The target is 30S ribosomal protein S17 from Tremblaya princeps.

Target sequence: MARRRQGVVLRKVCPTTAVVALRSVRRHKLYKRSTVAVLRVFAHDPRRTTSAGSTATVRECRPVSRTKSWIVEYGA

Starting minibinder sequence: ENIIERVARNKDRVRSLEREGDVYFLTFEAEEDGEIREYLIIFMEKDGRIFVFPDEDRVIEYPRSYAERMRRVVREVESQ

Here is the predicted structure of the unmutated complex.
Amino acid sequence: MARRRQGVVLRKVCPTTAVVALRSVRRHKLYKRSTVAVLRVFAHDPRRTTSAGSTATVRECRPVSRTKSWIVEYGA
Amino acid sequence: ENIIERVARNKDRVRSLEREGDVYFLTFEAEEDGEIREYLIIFMEKDGRIFVFPDEDRVIEYPRSYAERMRRVVREVESQ
Repeated sequence: MARRRQGVVLRKVCPTTAVVALRSVRRHKLYKRSTVAVLRVFAHDPRRTTSAGSTATVRECRPVSRTKSWIVEYGA
Repeated sequence: ENIIERVARNKDRVRSLEREGDVYFLTFEAEEDGEIREYLIIFMEKDGRIFVFPDEDRVIEYPRSYAERMRRVVREVESQ
């Protein structure tokens, strides 16, 4: 399975950097309970295609900068 | 039938509602297969429309009238 994830673009730090919300699911087998949290990541967007309120497909990559270790994929 | 109406019907099961700018993060719980599962719905208002992200696979755009309905649901959840 690809390491790609879909998320929601919350905002742009600058034209080439987007903050993307991803879902993080935790499961507590002892309590038979699942919880979900938001994981906020900085994603590199060199083609400047993302805007707040849109979706983006991202994947982990080697850090582009100190805080930016995700990149926007340009599929179709 | 639609996600906004499903949230309104299940407002008593809402566990959290958080806001970041024009974006809302709503979690609710349901029991499935003997487990309690929490679900996250992300929605935001943009240009009078509301965009709802019920899971990783979908985005659903609703017209302006649904934005008003969603605001009412938010107020009801916050008053509990």

All structures and outcomes here are computed predictions, and none has been confirmed by experiment.

## Candidate 1: E20N and E38Y

Binder E20 forms salt bridges with target R11 and R40. Binder E38, on strand 3, lies against target T35 and V36 and hydrogen-bonds to the backbone of S34 and V36. Do E20N and E38Y improve complementarity with the target?

Result: No, predicted binding worsens greatly. The model cannot place this binder reliably, so its contacts are unknown. Lost charge pairing or a bulky ring beside the paired strands could be responsible. The starting design remains the parent, the best design so far.

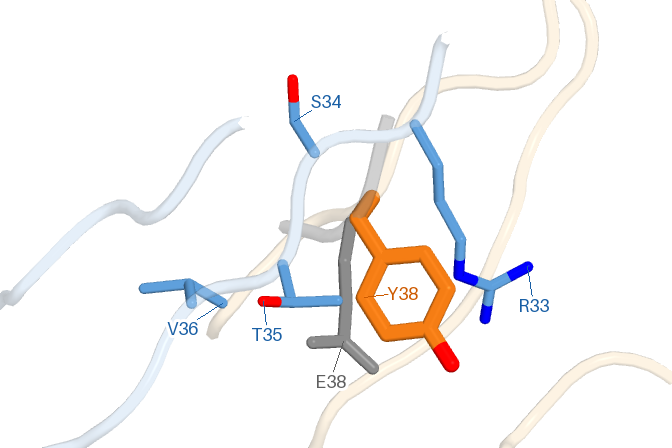
E38Y laid onto the parent's pose near target R33 to V36, with the old side chain gray, the new one orange and target residues blue. The close-ups each come from a single predicted structure, whose polar contacts are dashed; the description keeps to bonds found in a majority of the models.

## Candidate 2: D57N

Binder D57 sits in a loop and only grazes target Q6. Is binding diminished when D57N removes its charge?

Result: No, predicted binding is enhanced, and this becomes the parent. N57 still only grazes Q6, but binder F25, M44 and F53 gain packing on target R40, A52 and G53, respectively. Binder R37 also moves away from the like-charged target R27. The benefit seems indirect, perhaps from a small change in seating.

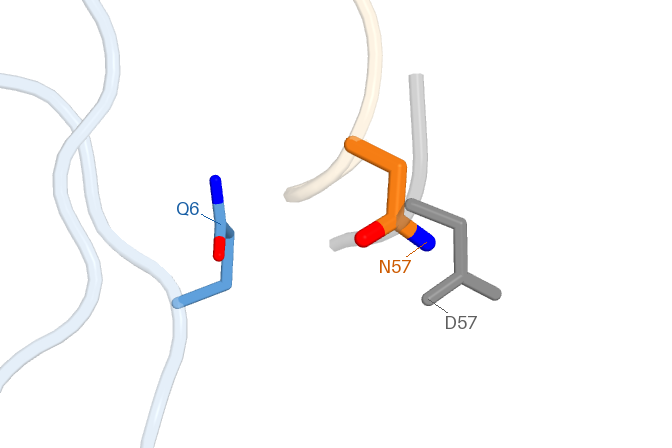
D57N beside target Q6.

## Candidate 3: R37E

Binder R37, on strand 3, makes only faint contact with target S34. Can the charge-reversed R37E variant out-bind the parent?

Result: No, it is predicted to fall short. E37 brushes target R27 and S34 without forming a salt bridge, while binder F25 and E56 lose their packing on target R40 and Q6. An opposite charge nearby does not guarantee a useful pair.

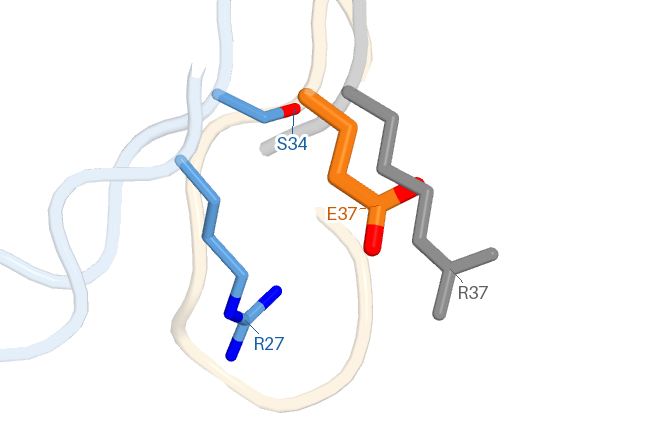
R37E with target R27 and S34.

## Candidate 4: M44F

Binder M44, on strand 3, rests against target L10, A52 and G53. Does M44F help or hurt?

Result: It hurts in the prediction. F44 keeps A52 and G53 but loses L10. In this parent, flexible methionine may reach across the patch better than a rigid ring.

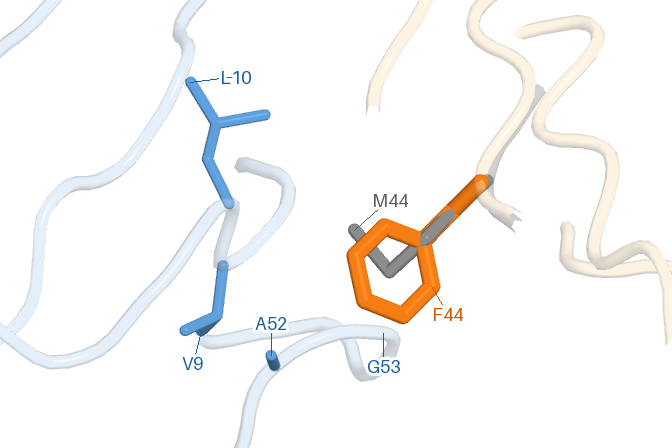
M44F among target V9, L10, A52 and G53.

## Candidate 5: D55E

The binder's loop residue D55 makes a backbone-mediated hydrogen bond with target R23. What does D55E do to recognition of the target?

Result: Predicted recognition suffers. The bond to R23 disappears. Binder N57 gains packing on target Q6, but binder F25, K46 and F53 each lose a contact. The charge is unchanged, so the longer side chain probably disturbs the loop's fit.

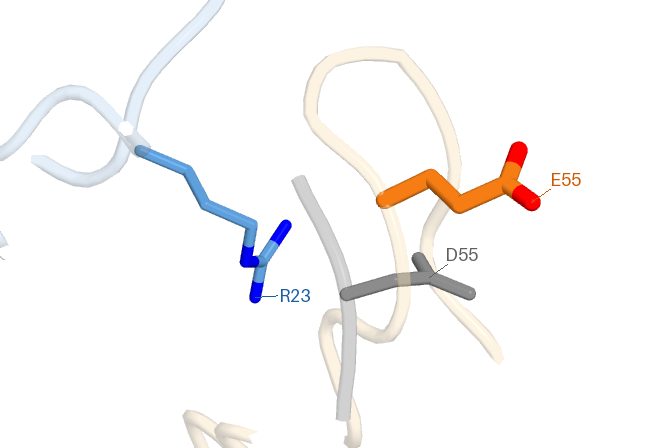
D55E beside target R23.

## Candidate 6: E35Y

Binder E35, on strand 3, forms a salt bridge with target R27 and leans on K32. Does E35Y improve complementarity?

Result: No, predicted binding is essentially unchanged, and the parent stays. Y35 lies against both R27 and K32. Aromatic packing on these long, basic side chains may make up for the lost salt bridge.

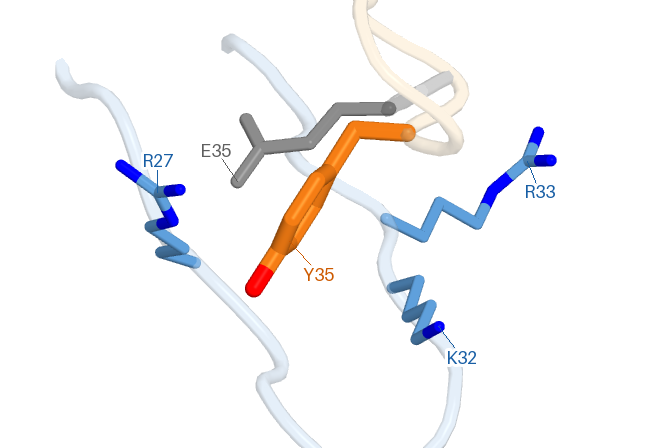
E35Y with target R27, K32 and R33.

## Candidate 7: N57T

Binder N57 sits at the fringe of target Q6. Is binding diminished in the N57T variant?

Result: No, predicted binding is about the same, and N57 is kept. T57 also just skims Q6, with small contact gains and losses elsewhere. Both neutral residues fare better than aspartate, suggesting that shedding the charge matters more than the exact shape.

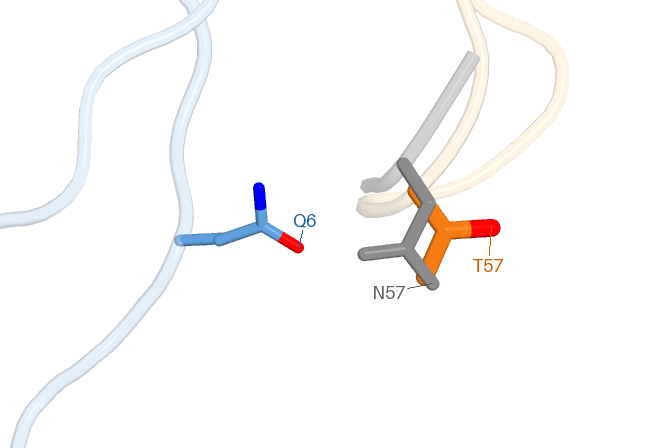
N57T beside target Q6.

## Candidate 8: R37Q and I42V

On binder strand 3, R37 lightly touches target S34, and I42 packs against target V8. Can the variant with R37Q and I42V out-bind the parent?

Result: No, it is predicted to fall far short. Q37 remains marginal, and the shorter V42 hardly reaches target V8 or R23. Lost hydrophobic packing is a plausible cause, but the earlier replacement of R37 also hurt, so both mutations may contribute.

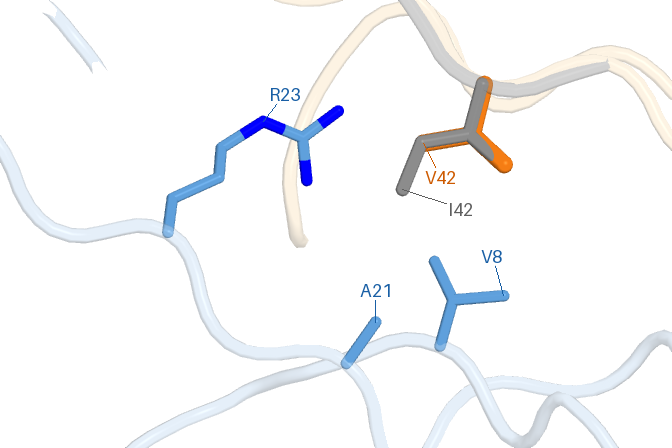
I42V with target V8, A21 and R23.

## Candidate 9: E18D and M44Y

Binder E18, on strand 1, forms a salt bridge with target R40, while binder M44 covers target L10, A52 and G53. Do E18D and M44Y help or hurt?

Result: They hurt greatly in the prediction. D18 has no stable contact, probably being too short to reach R40. Y44 packs on G53 and hydrogen-bonds to its backbone, but gives up L10 and A52. Either loss could matter.

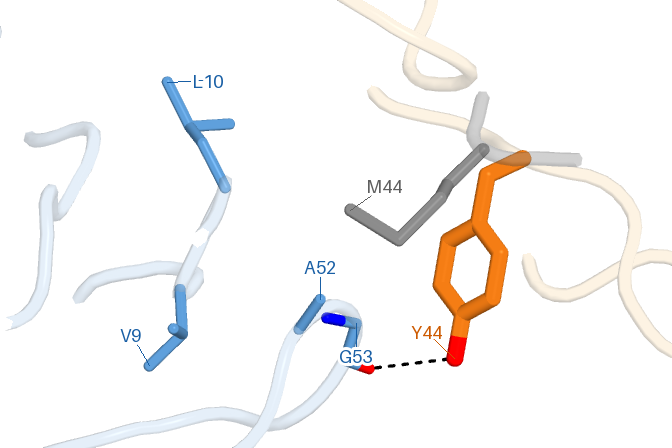
M44Y among target V9, L10, A52 and G53.

## Candidate 10: E20Q and V23L

Binder E20 pairs with target R40, and binder V23, on strand 2, sits against target L10. How do E20Q and V23L affect recognition?

Result: Predicted recognition suffers badly, and the binder adopts a different pose. Q20 grazes target V36 and V38, while L23 packs on V38. Losing the salt bridge, enlarging the hydrophobic side chain, or both may displace the binder.

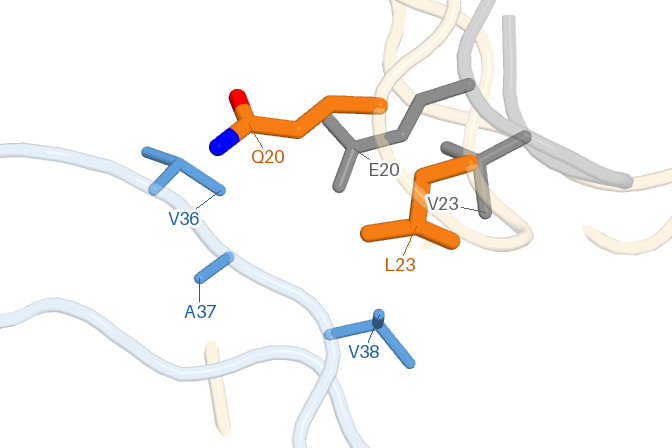
E20Q and V23L near target V36, A37 and V38, with the old binder laid onto the new pose.

## Candidate 11: F25M and F53N

Binder F25, on strand 2, contacts target L10, V38 and R40. Binder F53, on strand 4, covers target V8, G53 and T55 and has a backbone-mediated hydrogen bond with R23. Do F25M and F53N improve complementarity?

Result: Yes, predicted binding improves, making this the parent. M25 keeps L10 and V38. N53 keeps V8 and the backbone bond, and adds a second hydrogen bond to R23, whose guanidinium suits an amide oxygen. Binder M44 shifts toward target V8, and binder D55 loses its bond to R23. The added bond may help, though neither mutation is tested alone.

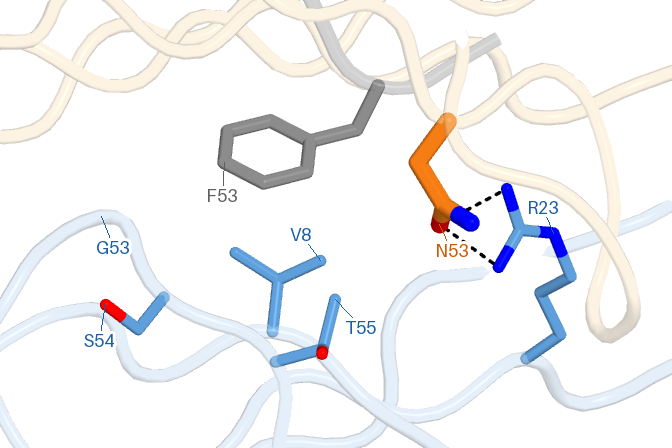
F53N with target V8, R23, G53, S54 and T55.

## Candidate 12: M44F and R72E

Binder M44 now rests on target V8 and G53. Binder R72, on helix 2, has no lasting contact with the target. Is binding diminished with M44F and R72E?

Result: No, predicted binding is enhanced, and both mutations carry forward. F44 spans target V8, G53, S54 and T55. Binder I42 gains target A21, D55 regains its bond to R23, and E56 pairs backbones with Q6.

M44F alone hurt earlier, so context may matter: F53N could have freed the surface that the ring now covers. E72 makes no steady contact, but its charge might favor this basic target, so the credit cannot be divided.

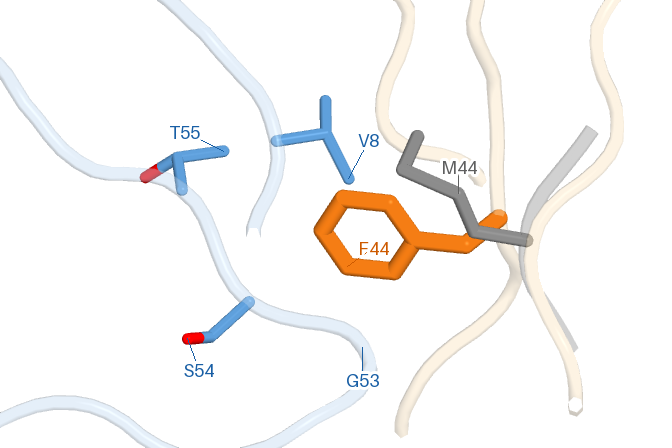
M44F against target V8, G53, S54 and T55.

## Candidate 13: V59P

The binder's loop residue V59 packs against target T55. Can the V59P variant out-bind the parent?

Result: No, it is predicted to fall far short. P59 scarcely meets T55, binder V23 and F44 both lose target V8, and binder I42 loses A21. Proline's constrained backbone may reshape the loop and unseat the hydrophobic cluster.

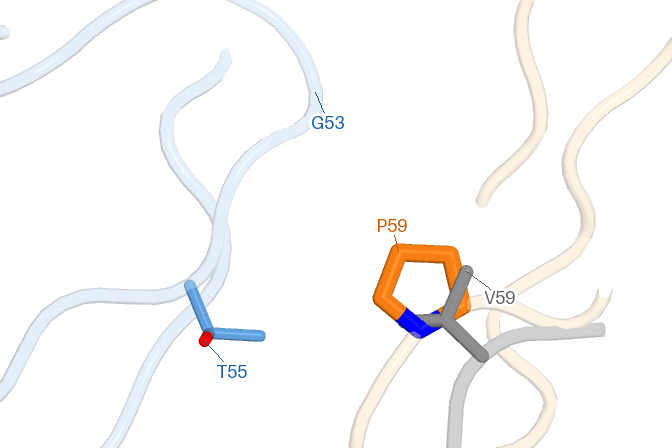
V59P near target G53 and T55, with the old binder laid onto the new pose.

## Candidate 14: I36T and N53S

Binder I36, on strand 3, pairs backbones with target K32 and S34 and leans on R33. Binder N53 touches target V8 and bonds twice with R23. Do I36T and N53S help or hurt?

Result: They hurt greatly in the prediction. T36 retains the same contacts, and S53 keeps both bonds but loses V8. Binder I42 trades target A21 for R23, and binder E56 loses its backbone pairing with target Q6. Reduced packing may contribute, though these changes only partly explain so large a drop.

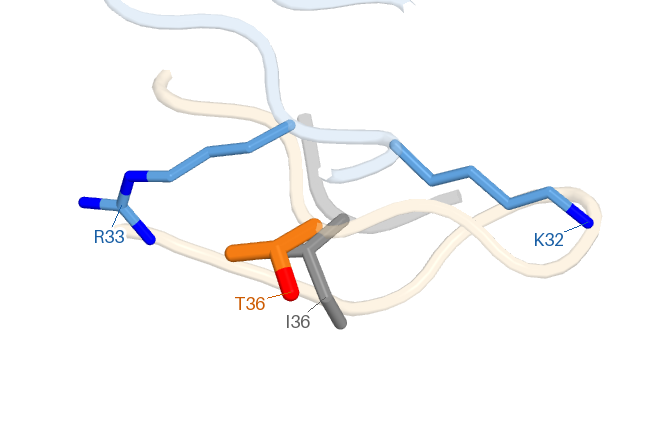
I36T with target K32 and R33.

## Candidate 15: M25W and E29Q

On binder strand 2, M25 contacts target L10 and V38, and E29 forms a salt bridge with target R33. What do M25W and E29Q do to recognition?

Result: Predicted recognition suffers badly. W25 adds packing on target R40, but Q29 barely reaches R33. Binder I42 loses target A21, and binder D55 and E56 lose hydrogen bonds. The large ring may push the partners apart, and the missing salt bridge may add to the cost.

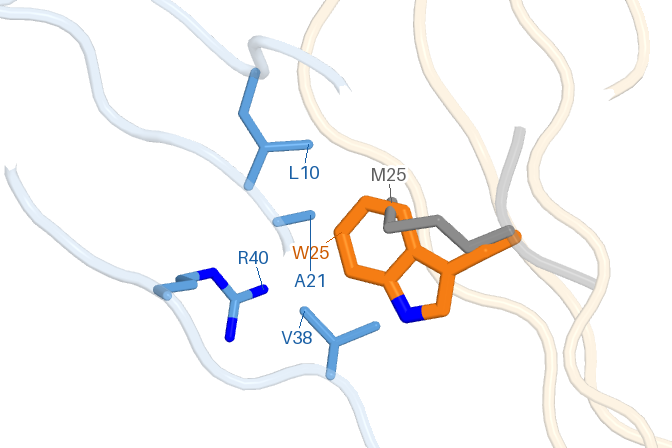
M25W among target L10, A21, V38 and R40.

## Candidate 16: E56Q and V59N

Binder E56 forms salt bridges with target R3 and R5 and pairs backbones with Q6. Binder V59 rests on target T55. Do E56Q and V59N improve complementarity?

Result: No, predicted binding worsens. Q56 moves to target V8 and R23, hydrogen-bonding to the latter, while N59 bonds to the backbone of target G53. These contacts apparently cannot repay the lost salt bridges and weaker hydrophobic packing.

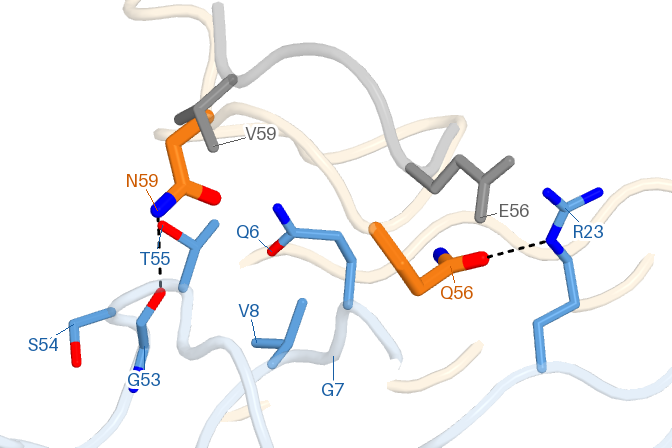
E56Q and V59N near target Q6 to V8, R23 and G53 to T55, with the old binder laid onto the new pose.

## Candidate 17: N53Q and D55N

Binder N53 and D55 both hydrogen-bond to target R23, and N53 also touches target V8. Is binding diminished with N53Q and D55N?

Result: Yes, predicted binding is greatly diminished. Q53 merely packs on R23, and N55 hardly touches it. Farther away, binder I36 loses its backbone pairing with target S34. Even conservative changes seem able to disrupt the geometry around this arginine.

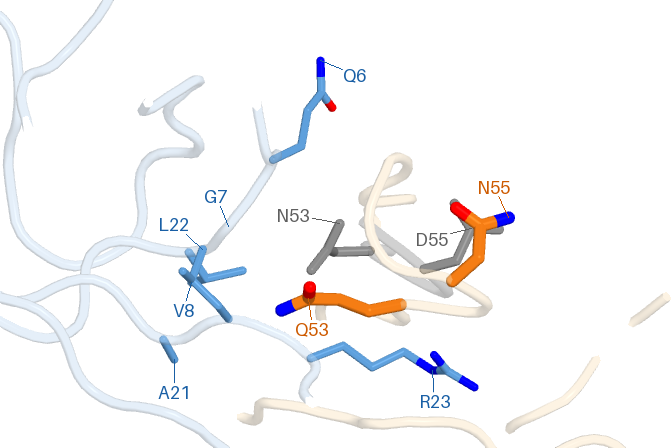
N53Q and D55N near target Q6 to V8 and A21 to R23.

## What this target wants

The best design is candidate 12, which carries F25M, M44F, F53N, D57N and R72E. It has a confidently modelled interface and is predicted to bind far better than the start.

Final sequence: ENIIERVARNKDRVRSLEREGDVYMLTFEAEEDGEIREYLIIFFEKDGRIFVNPDENRVIEYPRSYAERMREVVREVESQ

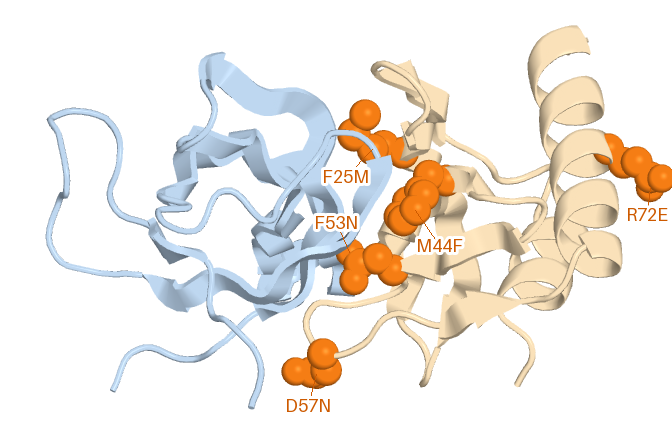
The final complex, with the target pale blue, the binder pale orange and side chains that differ from the start shown as orange spheres.

The predictions favor a binder that pairs a strand, here through I36 and E38, with the target's backbone from K32 to V36. Alongside it, binder V23, M25, L40, I42 and F44 supply hydrophobic cover for target V8, L10, A21, V36 and V38. Phenylalanine at binder position 44 is favored only in the design that also carries M25, N53 and E72.

The target's arginines appear to suit glutamates: binder E18 and E20 for target R40 and R11, E29 for R33, and E56 for R3 and R5. Target R23 is best served by the short, polar binder residues N53 and D55. Binder position 57 does better with a neutral polar residue, and position 35 accepts glutamate or tyrosine.

The predictions disfavor glutamate at binder positions 37 and 55 and proline at 59. With less certainty, because these mutations come in pairs, they also disfavor neutralizing or shortening the glutamates at 18, 20, 29 and 56, shrinking I36 or I42, resizing N53, and adding bulk at 23, 25 or 38.